The target was Protein RKD1-like, from Pentapetalae.

Target sequence: MGYINCGMQRERTRNLTLKEIENYFHLPIEKAAKKMEFSATVVKKICRKYGLSRWPHRKIQSMEKKISNWVESLSSNDPKERARAKKEIENLQREIAKFGEGSSKLGDD

Starting nanobody, numbered sequentially along the chain: QVQLQESGGGLVQAGGSLRLSCAASGSTFSGNPVTWYRQAPGKQREWVATMTRFGRISYASSVEGRFTLSRDNAKNTVYLQMNSLKPEDTAVYYCNLLQGLNEYWGQGTQVTVSS

A model of the two together, with the target as the first chain:
Amino acid sequence: MGYINCGMQRERTRNLTLKEIENYFHLPIEKAAKKMEFSATVVKKICRKYGLSRWPHRKIQSMEKKISNWVESLSSNDPKERARAKKEIENLQREIAKFGEGSSKLGDD
Amino acid sequence: QVQLQESGGGLVQAGGSLRLSCAASGSTFSGNPVTWYRQAPGKQREWVATMTRFGRISYASSVEGRFTLSRDNAKNTVYLQMNSLKPEDTAVYYCNLLQGLNEYWGQGTQVTVSS
């Protein structure tokens, strides 16, 4: 094994990217880090580098619930309601994707 | 070009089971909401079940407890396991993928439940 070094990511052959991390934003950070085979400290450091100061688990869960609710409206008889549902779903998906952009105005509200 | 293909429909007696599949090409289910709808002759299309990007699943009350939605990302396929089928479940079942504002539909698969 040789040696252990705090923050030793050099032994991995890949860079952990925010795009990879975002696939796990729906999990608590300790669980997400375990699945990615990194420490939570490394994951947090990468997130802070890209401007994400808070792990977004609960916010993403809330937005995913809203998407599920709007999907029911895609079968509405009213074309205006269907169109509104599509726009709301797209906006929520876009909000979720902002966690991967590295520059964020996302609050806790 | 996104294409969806449903399969697994058929004729089944009440109380029976079927498993529907929807295979995608040109896009992936893992990044987008996927929804099953159904439509009986002369009736409005009815929402059945939805899975969102991170696997949150919702069911219509008429099917909850009897139907199970799942996804196999390696095969880029979603499944609708339908148990305890009733004659009122008779319909054409459609798979829908919503990618941005674009909806993609399969051609549908017929499910017929006889009494």

Every structure and every effect on binding described here was predicted by computer, not measured.

## Mutant 1: T52N, G55S, R56H

Three replacements went into the binder's CDR2 loop. Thr52 had hydrogen-bonded to the target's Glu64 and rested against its Ile67, Arg56 had lain along target Glu64 and Lys65, and Gly55 had made no lasting contact. The mutant ranked worse than the starting design, which remained the reference, the best design so far. It could not be placed reliably on the target, and no single replacement could be blamed.

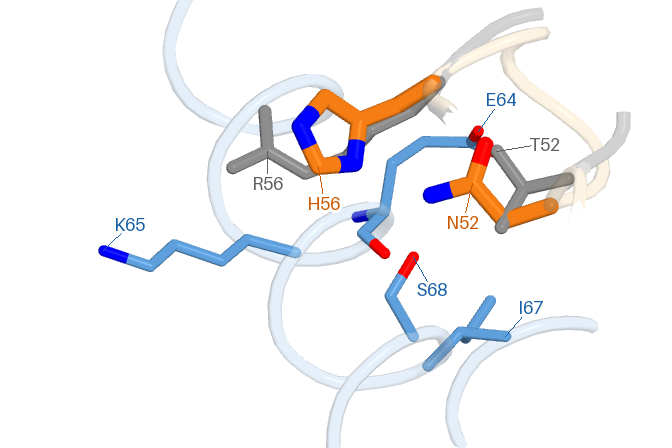
R56H and T52N overlaid on the earlier pose near Glu64, Lys65, Ile67 and Ser68, with old side chains gray, new ones orange and target residues blue. These views use one predicted model apiece and draw its polar contacts as dashes; the discussion ignores those that don't recur across predictions.

## Mutant 2: T52P

Binder Thr52, the partner of target Glu64 and Ile67, was next changed alone. Proline scored below the reference and left the binding pose uncertain. It cannot donate a hydrogen bond and it constrains the backbone, either of which may have unsettled the loop.

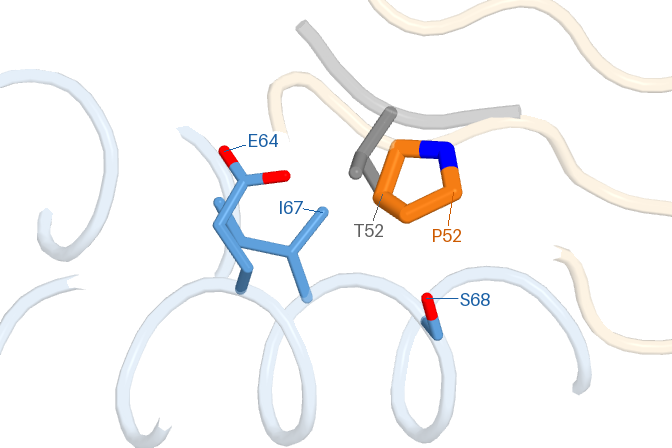
T52P overlaid on the earlier pose beside target Glu64, Ile67 and Ser68.

## Mutant 3: R56Y

Tyrosine replaced binder Arg56, which had lain against Glu64 and Lys65 on a target helix. This was a far better predicted binder and became the reference. Tyr56 kept both contacts and reached target Ser68, while binder Thr52 settled against Glu64. A flat ring probably covered this stretch of helix better, without bringing a positive charge near Lys65.

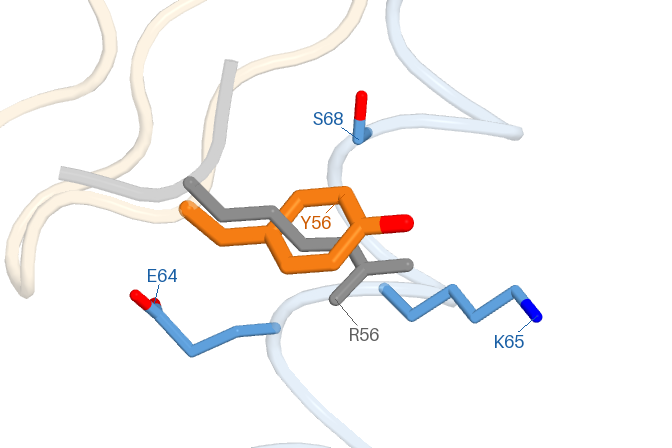
R56Y with target Glu64, Lys65 and Ser68.

## Mutant 4: Y56F

This replacement removed the hydroxyl from binder Tyr56, which spanned target Glu64, Lys65 and Ser68. The mutant ranked worse. Phe56 held on to Glu64 alone, suggesting that tyrosine's polar tip helped seat the ring on this polar surface, even though no hydrogen bond from it had been seen.

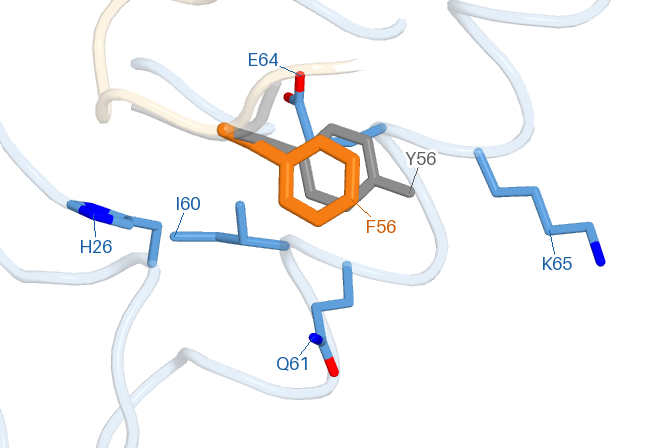
Y56F near target Gln61, Glu64 and Lys65, with the old binder overlaid on the new pose.

## Mutant 5: E103W

In CDR3, binder Glu103 had formed a salt bridge with target Lys86. With tryptophan there, the design scored far below the reference, and no dependable pose emerged. The lost charge, the added bulk or both could have been responsible.

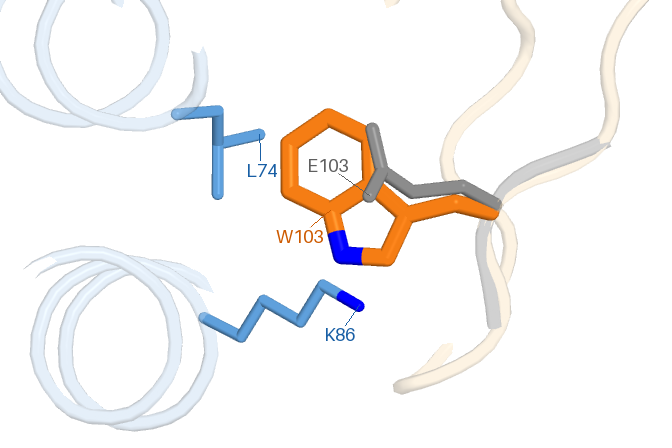
E103W overlaid on the earlier pose near target Leu74 and Lys86.

## Mutant 6: L101E

Leu101, also in the binder's CDR3, had nestled against target Lys86 and Glu90. Glutamate made for a poorer predicted binder. It lost those contacts and put its negative charge close to that of Glu90, so repulsion was a likely cause.

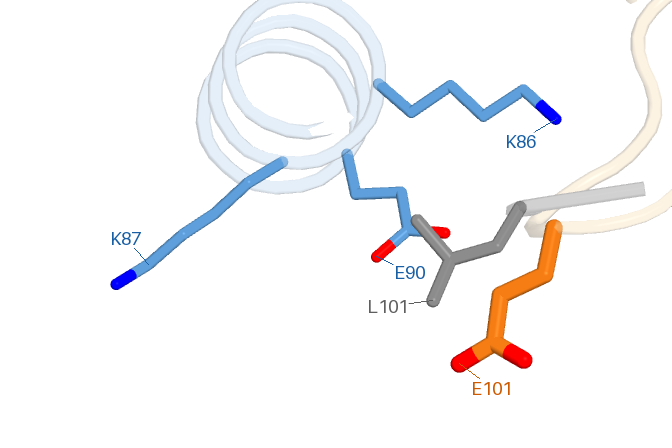
L101E with target Lys86, Lys87 and Glu90.

## Mutant 7: P33I, G55R

Pro33 in the binder's CDR1 had touched target Gln93, while Gly55 in CDR2 only grazed target Glu64. Replacing both gave a mutant that ranked better, and it took over as the reference.

Ile33 met target Val71, a natural hydrophobic pairing, and Arg55 brushed target His26 and Glu64. Elsewhere, binder Arg53 gained a salt bridge to target Glu22, and binder Leu101 a backbone hydrogen bond to target Lys86. The benefit may have been partly indirect, and could not be assigned to either replacement.

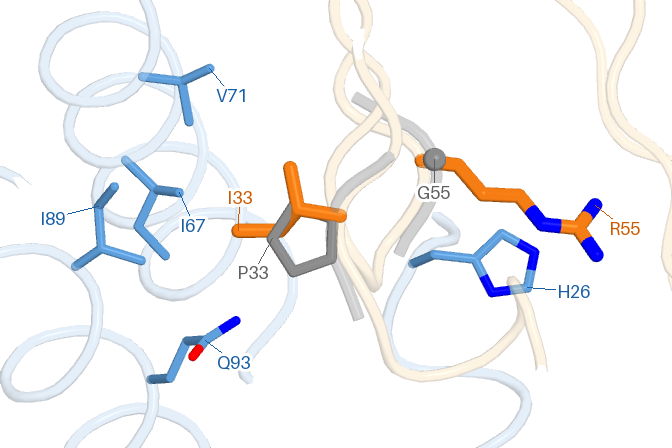
P33I and G55R with target His26, Ile67, Val71, Ile89 and Gln93.

## Mutant 8: F54S, L98P

Binder Phe54 had sat among target Glu22, Phe25, His26, Ile60, Glu64 and Ile96, its backbone hydrogen-bonded to Glu64. Binder Leu98 had leaned on target Ile89. The double mutant ranked far worse and had no trustworthy pose. Serine presumably left the pocket largely empty, and proline may have distorted CDR3, but their effects were not separated.

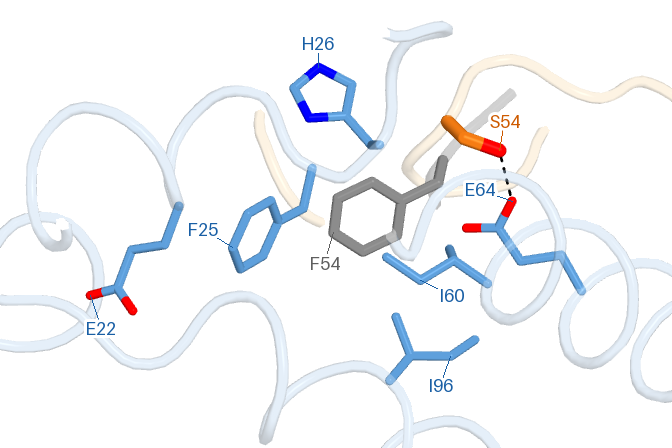
F54S with target Glu22, Phe25, His26, Ile60, Glu64 and Ile96.

## Mutant 9: F54Y

Here binder Phe54, in its pocket between target Phe25, Ile60 and Ile96, received a hydroxyl. The mutant scored above the reference and was carried forward. Tyr54 preserved the ring's hydrophobic contacts and added a hydrogen bond to target Glu22, while the backbone of binder Arg53 bonded to target Glu64. Tyrosine seemed to suit both the greasy lining and the acidic edge of the pocket.

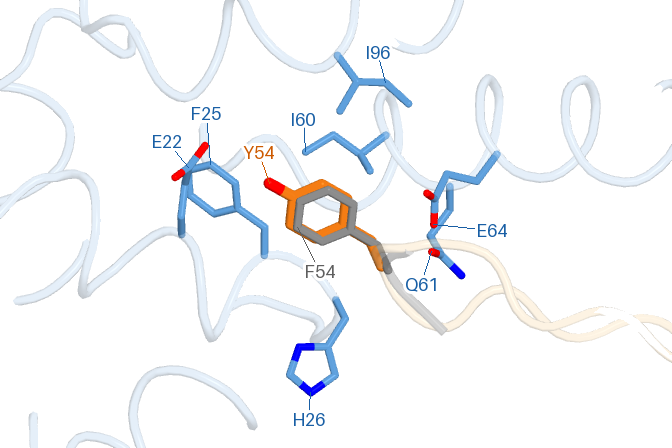
F54Y with target Glu22, Phe25, His26, Ile60, Glu64 and Ile96.

## Mutant 10: T52H

Histidine took the place of binder Thr52, still hydrogen-bonded to target Glu64 and touching Ile67. The result was a poorer predicted binder. His52 made hydrogen bonds of its own, to target Ser68 and the Glu64 backbone. However, binder Tyr54 lost side-chain contact with His26 and Glu64, and binder Tyr56 left Ser68. The larger residue apparently gained its contacts at its neighbors' expense.

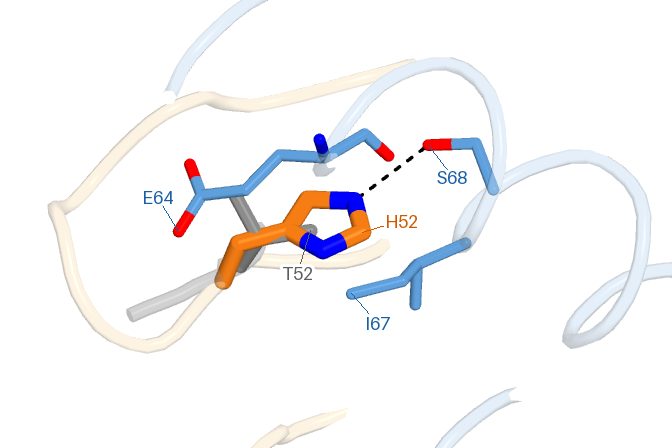
T52H with target Glu64, Ile67 and Ser68.

## Mutant 11: Y54L, Y56W, L101I

Three binder residues changed together: Tyr54 in the pocket, Tyr56 along target Glu64, Lys65 and Ser68, and Leu101 beside target Lys86 and Glu90. This combination scored far below the reference. Leu54 retained only Ile96, Trp56 lay against target Gln61 and Glu64, and Ile101 touched just Lys86. The thinner contacts at all three sites plausibly contributed, though none was isolated.

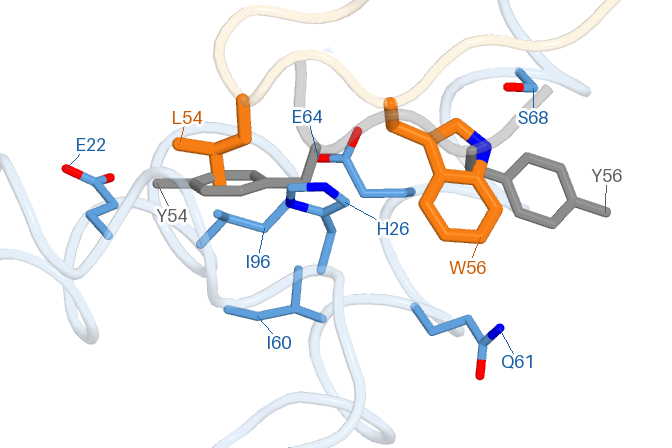
Y54L and Y56W with target Glu22, His26, Ile60, Gln61, Glu64, Ser68 and Ile96.

## Mutant 12: L101F

Binder Leu101 had rested against target Lys86 and Glu90, with a backbone hydrogen bond to Lys86. Phenylalanine ranked about level with it, so the reference kept leucine. The ring reproduced the same contacts and evidently found nothing further to use.

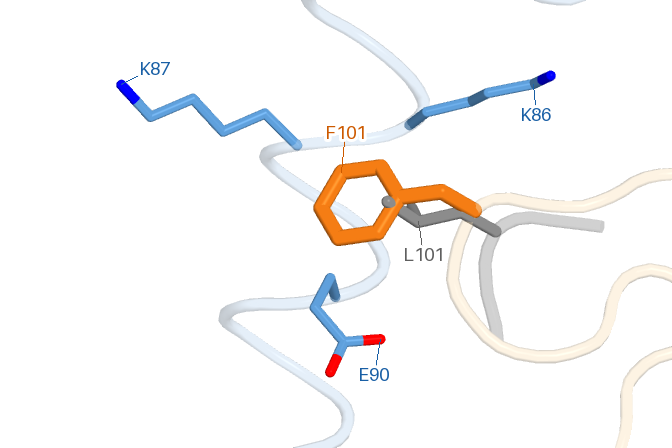
L101F with target Lys86, Lys87 and Glu90.

## Mutant 13: V34T, N102E

Neither Val34 in the binder's CDR1 nor Asn102 in its CDR3 had touched the target consistently. The ranking was essentially unchanged, and the pair was not kept. Both new residues also stayed clear of the target. Binder Glu103 lost its salt bridge to target Lys86 at no evident cost, hinting that tryptophan there had done more than remove a charge.

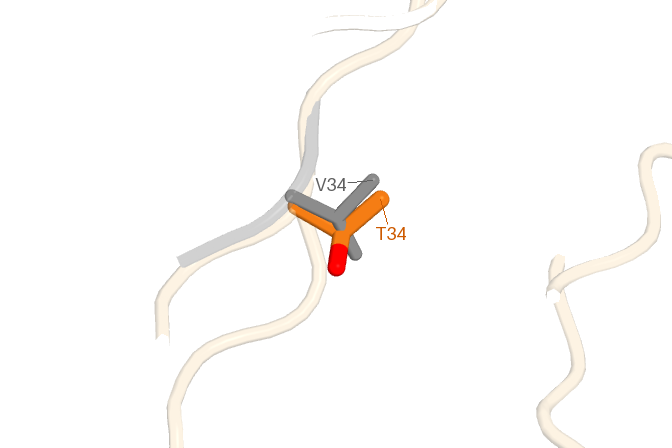
V34T, with no target residue near enough to draw.

## Mutant 14: Y54W

Tryptophan replaced binder Tyr54, which filled the pocket and hydrogen-bonded to target Glu22. It ranked worse. Trp54 touched target Glu64, Gln93 and Ile96 but lost Glu22, Phe25, His26 and Ile60. The double ring was probably too large to sit where tyrosine had.

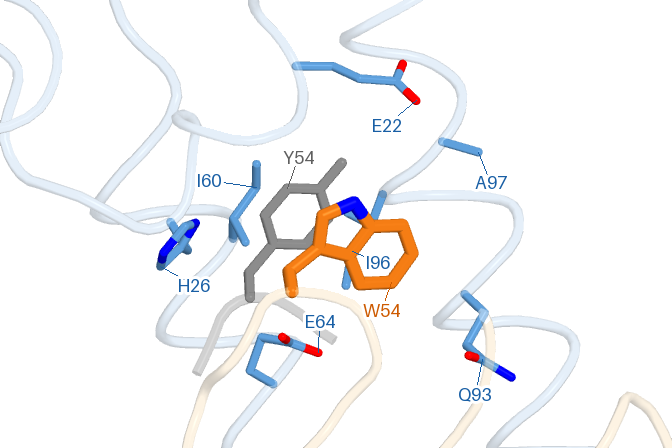
Y54W with target Glu22, His26, Ile60, Glu64, Gln93 and Ile96.

## Mutant 15: T35L

Thr35 in the binder's CDR1 had been in contact with target Val71. The leucine mutant scored much the same as the reference and was set aside. Leu35 also met Val71, and although binder Trp47 joined it there, the extra hydrophobic bulk brought no clear predicted gain.

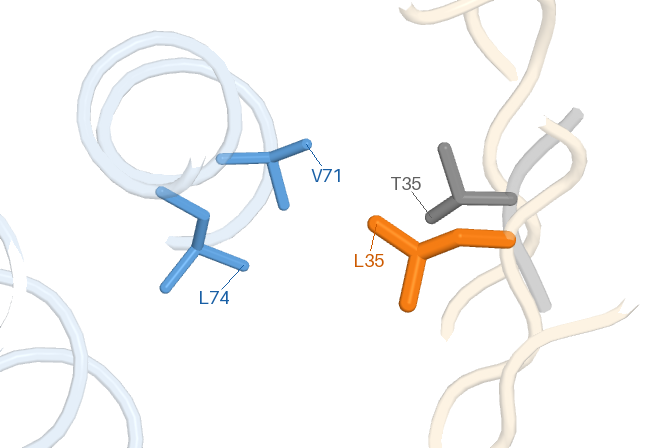
T35L with target Val71 and Leu74.

## Mutant 16: Y54R, L101F

Arginine replaced the binder's pocket residue Tyr54, and phenylalanine again replaced Leu101 beside target Lys86 and Glu90. The pair made a poorer predicted binder. Phe101 kept leucine's contacts and added target Lys87, whereas Arg54 touched only target Glu64 and Ile96. Since L101F alone had been neutral, Y54R was the likely cause: a flexible, charged chain seemed a poor substitute for the ring.

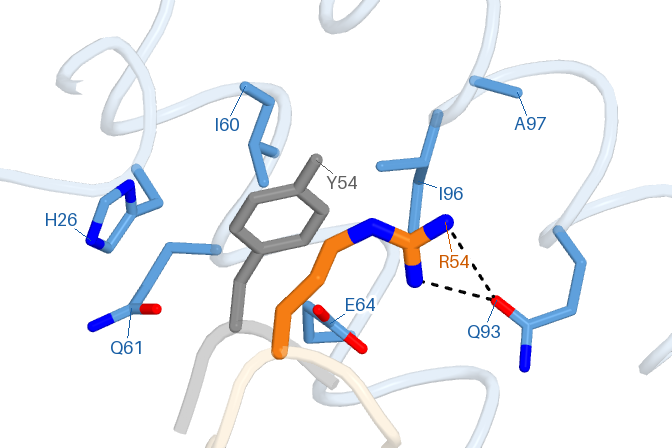
Y54R with target His26, Ile60, Glu64, Gln93 and Ile96.

## Mutant 17: G31I, T35V, L101R

In the binder's CDR1, Gly31 had lacked a stable contact and Thr35 had touched target Val71. In CDR3, Leu101 had lain against target Lys86 and Glu90. With all three replaced, the mutant ranked better and became the reference.

Ile31 just reached target Gln93, Val35 stayed on Val71, and Arg101 gave up Lys86 but formed a salt bridge with Glu90. Binder Ile33 also gained target Ile67 and Gln93, and the binder's Gly100 backbone bonded to Gln93. Charge pairing was an appealing explanation, given how glutamate had fared at 101, but L101R was never tested alone.

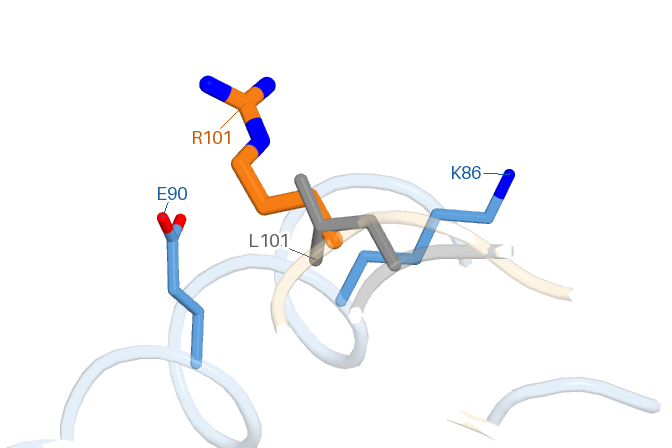
L101R with target Lys86 and Glu90.

## Mutant 18: T50Q, R53G, Y54K

These replacements all fell in the binder's CDR2. Thr50 had touched target Val71, Arg53 had bonded to target Glu22 and Glu64, and Tyr54 had occupied the pocket. The mutant scored far below the reference.

The pose shifted. Gln50 gained hydrogen bonds to target Ser68, but Gly53 had no side chain to pair with Glu22, and Lys54 met only target Asn23 and His26. Binder Thr52 also lost its bond to Glu64. The new polar contacts probably could not make up for the loosened grip around the pocket.

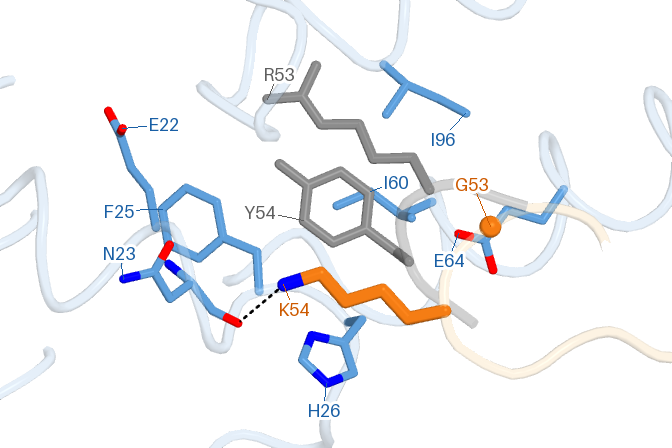
Y54K and R53G with target Glu22, Asn23, Phe25, His26, Ile60, Glu64 and Ile96.

## The final design

Mutant 17 was the best overall. It carried G31I, P33I, T35V, F54Y, G55R, R56Y and L101R, ranked far better than the start and had a confidently predicted interface.

Final sequence: QVQLQESGGGLVQAGGSLRLSCAASGSTFSINIVVWYRQAPGKQREWVATMTRYRYISYASSVEGRFTLSRDNAKNTVYLQMNSLKPEDTAVYYCNLLQGRNEYWGQGTQVTVSS

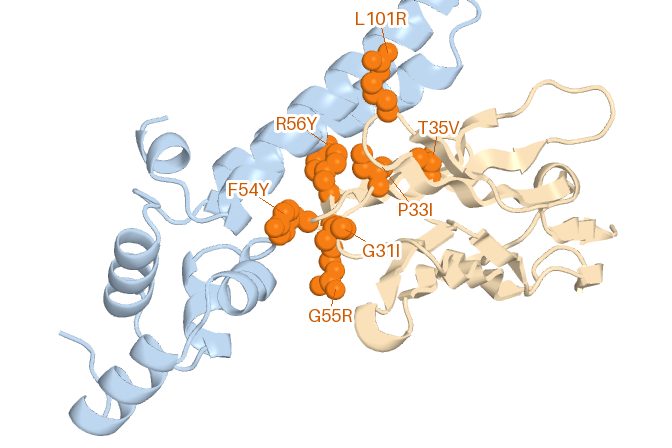
The final complex, with the target pale blue, the binder pale orange and side chains that differ from the start as orange spheres.

## What this target wanted

The predictions favored an interface centered on the binder's CDR2. Tyrosine was preferred at 54, with its ring against target Phe25, Ile60 and Ile96 and its hydroxyl at Glu22, and again at 56, along target Glu64, Lys65 and Ser68. Around them, a compact Thr52 bonded to Glu64, Arg53 paired with Glu22, and Arg55 bonded to His26.

In CDR1, the favored design put branched hydrophobic residues at 33 and 35, against target Ile67 and Val71. In CDR3 it matched charges, with Arg101 facing target Glu90 and Glu103 facing Lys86, although neither salt bridge was shown to be essential.

The predictions argued against proline or histidine at binder position 52, tryptophan or arginine at 54, phenylalanine at 56, glutamate at 101 and tryptophan at 103. Every mutant without an aromatic ring at 54 also ranked worse, though each carried other replacements too.